# Reshaping a nanobody against a DUF2087 domain-containing protein

Target, a DUF2087 domain-containing protein: MNADQLCGLLAEPSRLRVYAAVVLGAATPEQVAAGTGLDAAVVTKALQRLMKGDLVSATAADGLRADEQAFKDAVRSGRPEREPLSADPERDAVLRSFIRDGRLTHFPTVPAKYRTVLEYLAESFEPDVGYPEAEVNRMLNSWHDDHAALRRGLVDHGLLTRDEGVYRRAS

Starting nanobody (numbered sequentially, like the target): EVQLVESGGGLVQPGGSLRLSCAASGGTSSYIISGWFRQAPGKEREFVAAILTSFGLTAYADSVKGRFTISADNSKNTAYLQMNSLKPEDTAVYYCAKKSYGSGADWGQGTLVTVSS

Every structure and binding outcome here comes from computation rather than measurement.

## 1. S30N/G102Y

Problem: What does S30N/G102Y, in CDR1 and CDR3, do to the starting nanobody?

Solution: Predicted binding is reduced, and the variant cannot be placed reliably. S30 has no consistent target contact, whereas the G102 backbone hydrogen-bonds to target E68. Tyrosine may crowd that turn, though the two replacements cannot be judged separately. The starting design remains the incumbent.

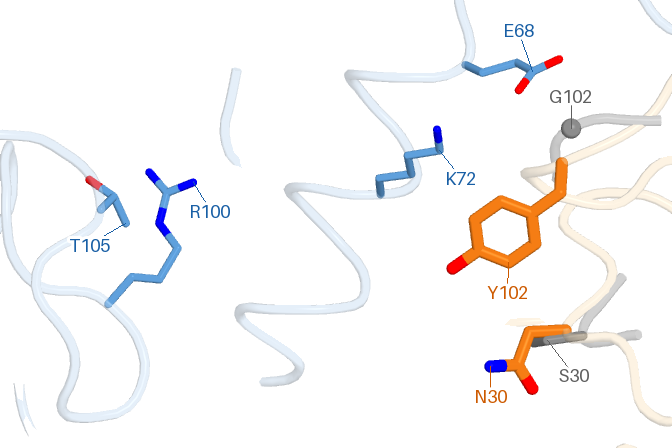
S30N/G102Y with target E68 and K72, showing old side chains in gray, new ones in orange and target residues in blue. Throughout, dashed lines are the polar contacts of just the one model drawn; some don't hold up in repeat predictions, and the text doesn't count them.

## 2. I32L

Problem: Does moving a side-chain branch with I32L in CDR1 matter?

Solution: Predicted binding is essentially unchanged. Like isoleucine, leucine lies against target E68 and F71. It also reaches target V23, while binder F55 loses target L6. These similarly sized hydrophobic residues seem interchangeable here, and the incumbent keeps I32.

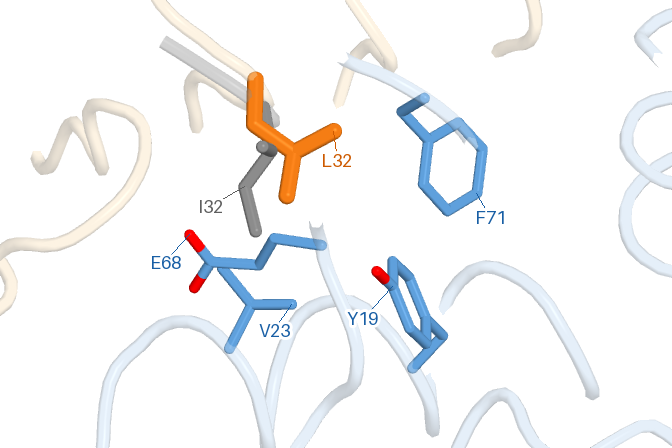
I32L among target Y19, V23, E68 and F71.

## 3. L52I/S54I

Problem: How does CDR2 respond to L52I/S54I?

Solution: Predicted affinity is higher. Residue 52 keeps target L10 and L16 but lets go of F71. Where S54 only grazed target V75, I54 now rests on F71, plausibly a better cover for an aromatic ring than a small polar residue. Binder F55 gives up target F71, A74 and V75, and binder L57 gains A11. Both replacements enter the incumbent.

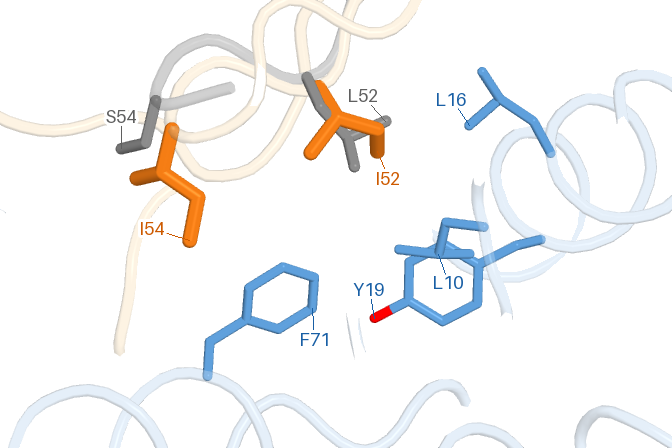
L52I/S54I beside target L10, L16, Y19 and F71.

## 4. S100K/A105L

Problem: What follows from lengthening two CDR3 side chains with S100K/A105L?

Solution: Predicted binding is sharply reduced, with no dependable model of the complex. In the incumbent, S100 just brushes target E68 and A105 sits against target L24. Leucine may be too large for that spot, or lysine may disturb the loop. Neither is kept.

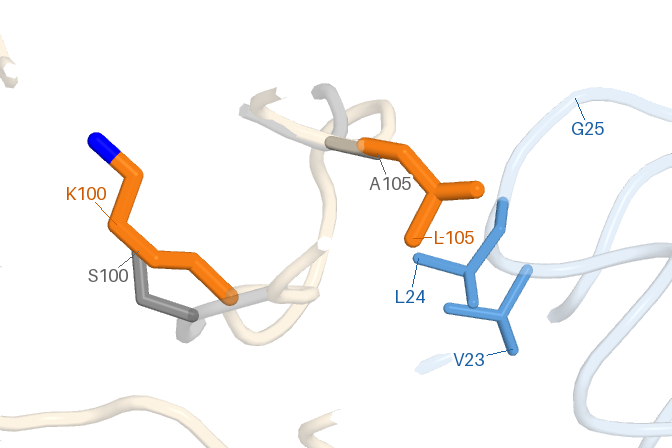
A105L/S100K near target V23, L24 and G25.

## 5. Y101W

Problem: What does a larger aromatic, Y101W, do in CDR3?

Solution: The variant has lower predicted affinity. Tryptophan retains tyrosine's contacts with target F71 and K72 and adds V75, while binder F55 regains F71. The contacts do not explain the loss, a reminder that touching more of the target need not help. Y101 stays.

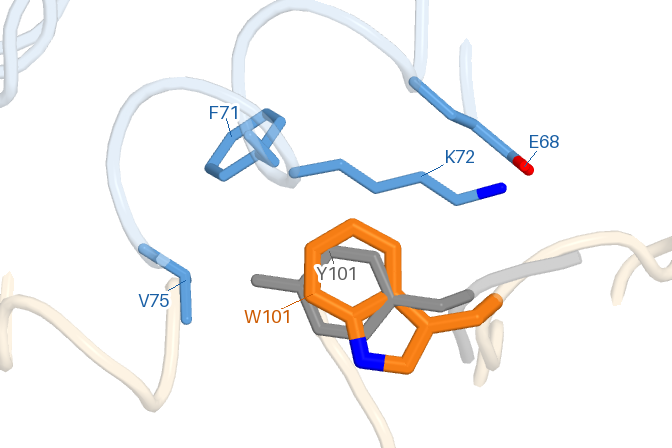
Y101W with target E68, F71, K72 and V75.

## 6. A59G/G102A

Problem: What happens when A59G/G102A removes a methyl from CDR2 and adds one to CDR3?

Solution: Predicted binding is greatly reduced, and the binding position becomes uncertain. Glycine removes the side chain that A59 tucks against target L16 and R17. Alanine may also strain the backbone with which G102 hydrogen-bonds to target E68. Either could be responsible, and the incumbent stands.

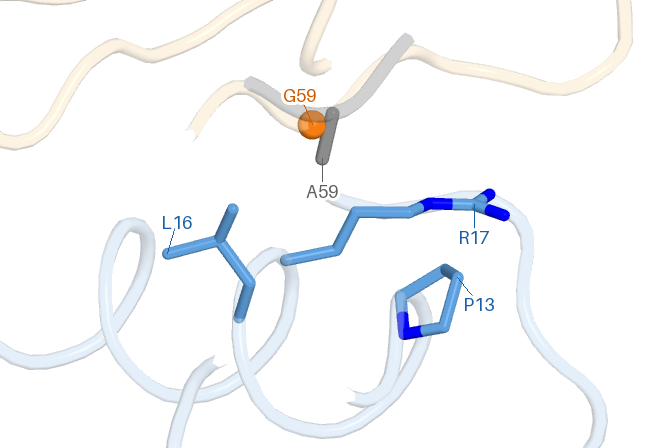
A59G beside target P13, L16 and R17.

## 7. A97Y

Problem: How does A97Y fare at the base of CDR3?

Solution: Predicted affinity is much lower, and no convincing binding geometry emerges. The small A97 side chain meets target L24. A tyrosine ring may not fit among this incumbent's surrounding residues, so alanine stays.

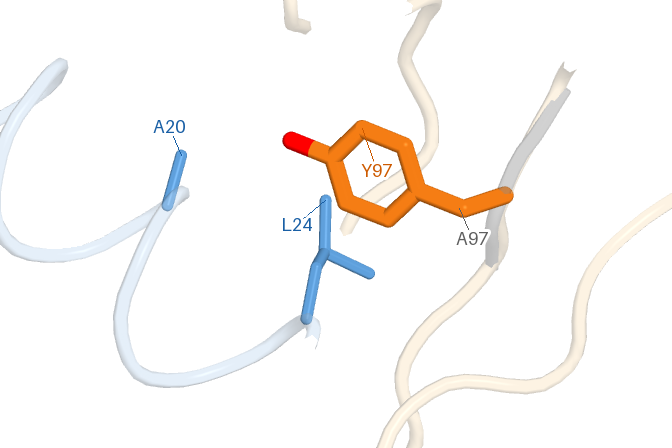
A97Y next to target A20 and L24.

## 8. I33R/F55M

Problem: What is the effect of I33R/F55M in CDR1 and CDR2?

Solution: Predicted binding is heavily reduced, leaving no trustworthy placement. I33 normally covers target A20 and V23, and F55 covers target L6 and C7. Arginine brings a charge to a nonpolar patch, while methionine swaps a rigid ring for a flexible chain. Both are plausible costs, and the pair is dropped.

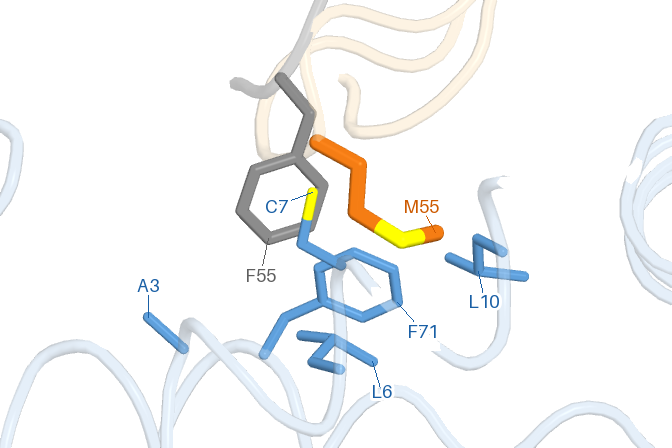
F55M with target A3, L6, C7, L10 and F71.

## 9. S100H

Problem: What does S100H do on its own in CDR3?

Solution: Predicted affinity is lower. Histidine, like serine, makes only glancing contact with target E68, but the nanobody shifts on the target. With no new interaction to show for it, the ring may simply unsettle the loop. The incumbent retains S100.

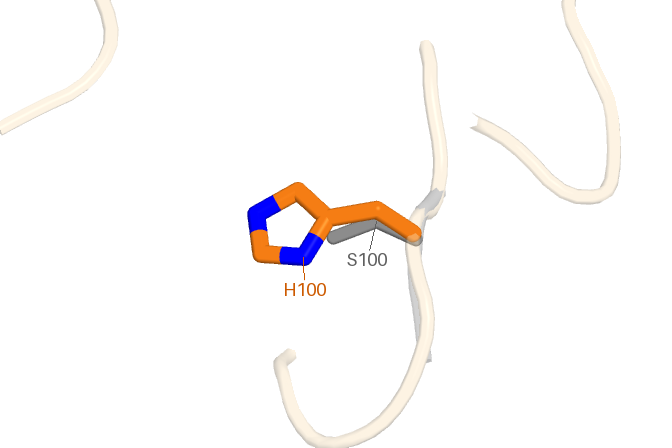
S100H, with no target residue close enough to be drawn.

## 10. I33L

Problem: Does I33L in CDR1 make a difference?

Solution: Predicted binding is improved. Isoleucine touches target A20 and V23, whereas leucine touches only A20 in this model, so added contact is not the explanation. Branching farther from the backbone may fit this nonpolar patch more comfortably. L33 joins the incumbent.

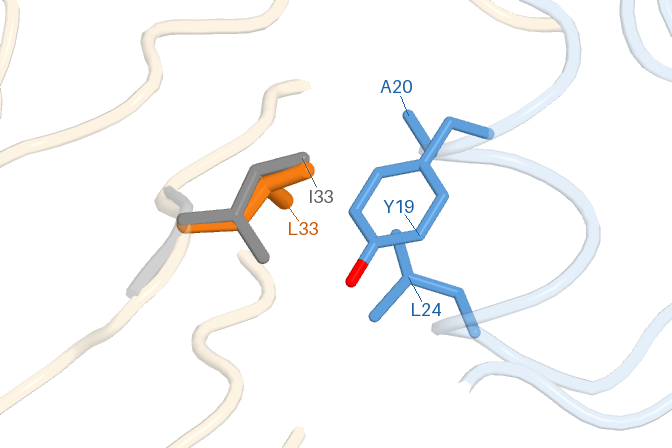
I33L facing target Y19, A20 and L24.

## 11. F55M/L57S

Problem: How does the variant F55M/L57S behave, with both replacements in CDR2?

Solution: Its predicted affinity is far lower, and the complex cannot be modelled with confidence. F55 lies along target A3, L6 and C7, and L57 continues across C7, L10 and A11. Losing the ring and putting a small polar serine beside it probably leaves this hydrophobic helix face poorly covered. The incumbent keeps both residues.

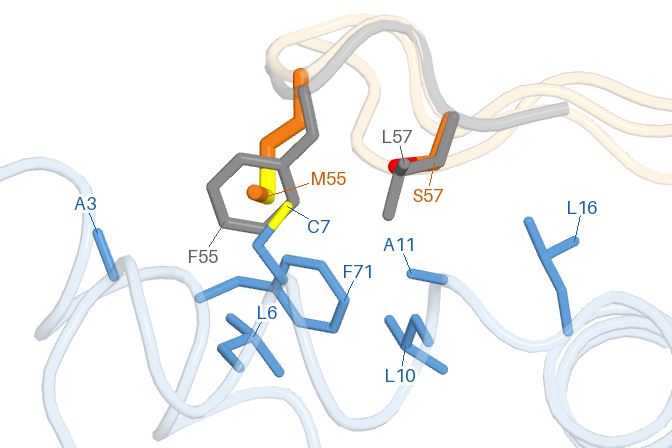
F55M/L57S with target A3, L6, C7, L10 and A11.

## 12. I52L

Problem: What happens if I52L restores the original CDR2 leucine?

Solution: Predicted binding is reduced. In this background both residues touch target L10, L16 and F71, so the difference presumably lies in shape, perhaps in isoleucine's branch next to the backbone. The result suggests that L52I contributed to the gain in variant 3. I52 stays.

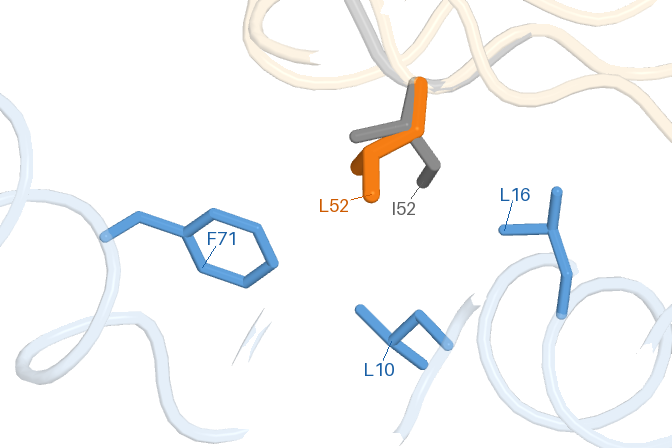
I52L amid target L10, L16 and F71.

## 13. I32Y/Y101V

Problem: What comes of I32Y/Y101V, which adds a ring to CDR1 and removes one from CDR3?

Solution: Predicted affinity is much higher. Y32 preserves isoleucine's contacts with target E68 and F71 and adds a hydrogen bond to E68. V101 keeps target F71 and K72 and also reaches E68. Tyrosine suits a site offering both a carboxylate and an aromatic ring, and the smaller valine may make room for it.

The nanobody also shifts, and its F47 loses a backbone hydrogen bond to target G35. Framework S7 now touches target M139, while binder G8 and L11 form backbone hydrogen bonds to target E135 and G130, respectively. The credit belongs to the pair, which enters the incumbent.

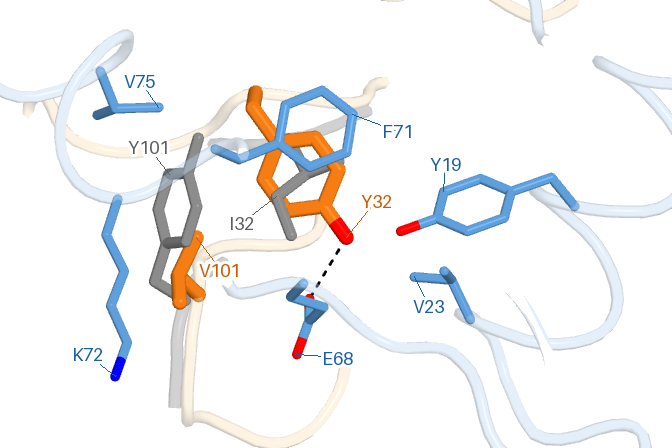
I32Y/Y101V around target V23, E68, F71 and K72.

## 14. A97Y

Problem: How does A97Y fare at the base of CDR3 in the present incumbent?

Solution: This time predicted binding is improved. Tyrosine meets target L24, as alanine does, but offers a broader surface. The nanobody shifts again and sheds its new framework contacts with target G130, E135 and M139, which therefore look dispensable.

Since variant 7, the binder has acquired I33L and I32Y/Y101V, which may have created room for the ring. A replacement's value can evidently depend on the rest of the sequence. Y97 is carried forward.

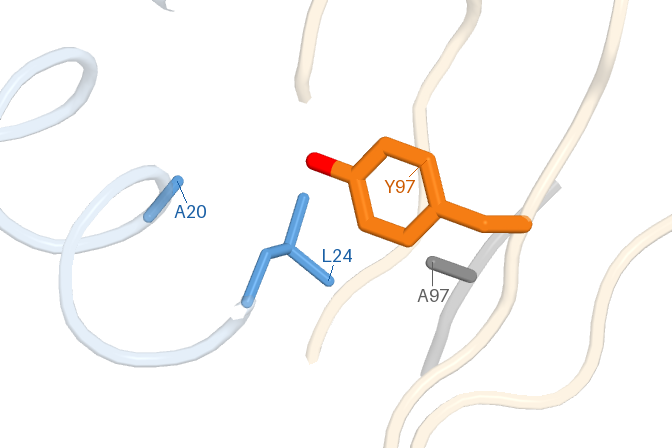
A97Y alongside target A20 and L24.

## 15. I52K/L57T

Problem: What does the more polar pair I52K/L57T do to CDR2?

Solution: Predicted binding is severely reduced, and no reliable arrangement is found. I52 sits among target L10, L16 and F71, with L57 against target C7, L10 and A11. Burying a lysine charge there is probably costly, and threonine offers less nonpolar surface than leucine. Neither enters the incumbent.

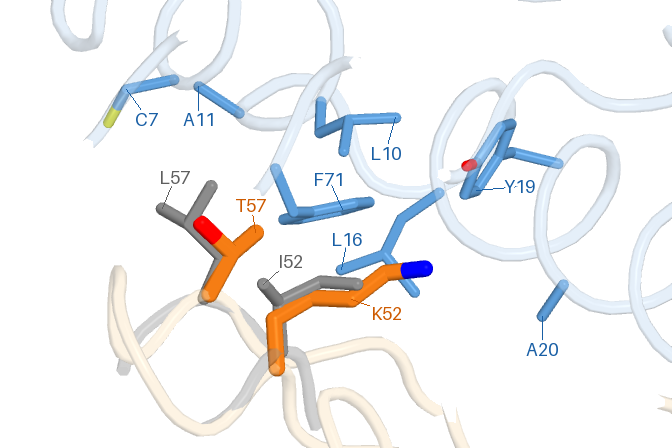
I52K/L57T with target C7, L10, A11, L16 and F71.

## 16. V101T

Problem: Does trading a methyl for a hydroxyl with V101T matter in CDR3?

Solution: Predicted affinity is about the same. Valine here touches target E68 and K72, and the similarly shaped threonine touches both as well as F71. Next to these charged residues, shape may count for more than polarity. The incumbent keeps V101.

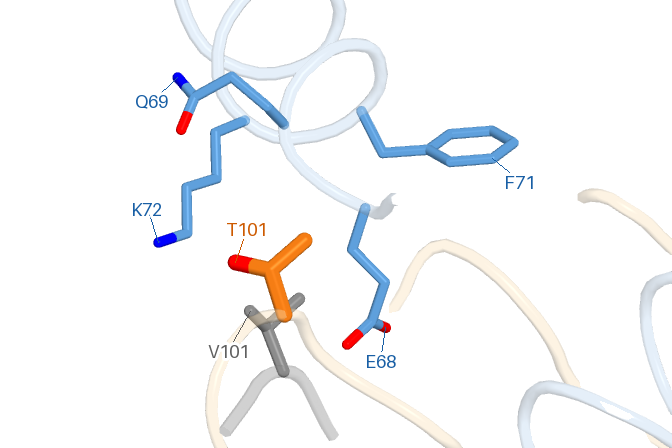
V101T near target E68, Q69, F71 and K72.

## 17. Y32A

Problem: What is the effect of Y32A in CDR1?

Solution: Predicted affinity is far lower, and the nanobody has no well-defined position. Alanine can supply neither tyrosine's hydrogen bond to target E68 nor its broad contact with E68 and F71. This points to Y32 as an anchor, without separating the roles of ring and hydroxyl. Y32 stays.

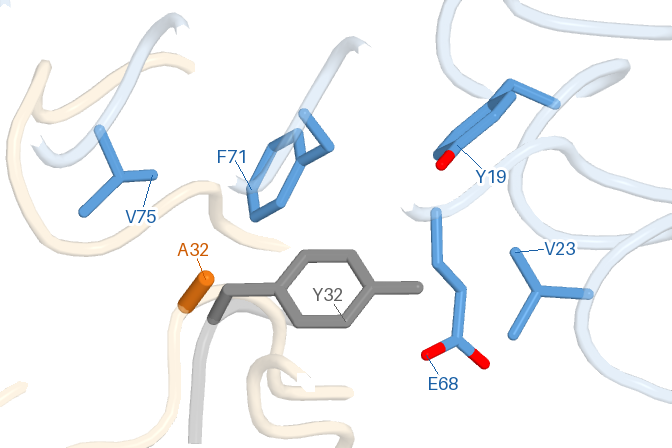
Y32A with target Y19, V23, E68 and F71.

## What this target wants from a binder

The best design is variant 14, carrying I32Y/I33L/L52I/S54I/A97Y/Y101V. Its interface is modelled with confidence, and its predicted binding is greatly improved over the start.

Final sequence: EVQLVESGGGLVQPGGSLRLSCAASGGTSSYYLSGWFRQAPGKEREFVAAIITIFGLTAYADSVKGRFTISADNSKNTAYLQMNSLKPEDTAVYYCYKKSVGSGADWGQGTLVTVSS

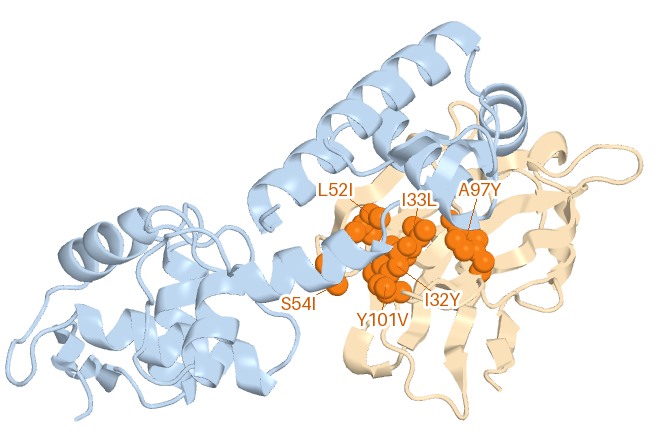
The final complex, with the target in pale blue, the binder in pale orange and side chains that differ from the start as orange spheres.

The predictions favor a hydrophobic CDR2. Binder I52, I54, F55 and L57 together cover target A3, L6, C7, L10, A11, L16 and F71, and the small A59 fits against target P13, L16 and R17. Leucine is preferred to isoleucine at binder position 33, over target A20 and V23, while the reverse holds at 52.

Around target E68, the models favor a tyrosine at binder position 32 that hydrogen-bonds to it and leans on F71, paired with a compact valine or threonine at 101. Binder K99, never varied, supplies a salt bridge to E68. Target L24 is covered by binder F37, W107 and Y97, although that tyrosine helps only in the later background. Binder F47 lies against target R17 and T36, and the Y60 backbone hydrogen-bonds to R17.

The predictions argue against alanine at binder position 32, histidine at 100 and tryptophan at 101. On the weaker evidence of paired replacements, they also discourage charges at 33 and 52, small polar residues at 57, the S100K/A105L combination, and giving up F55, A59 or G102.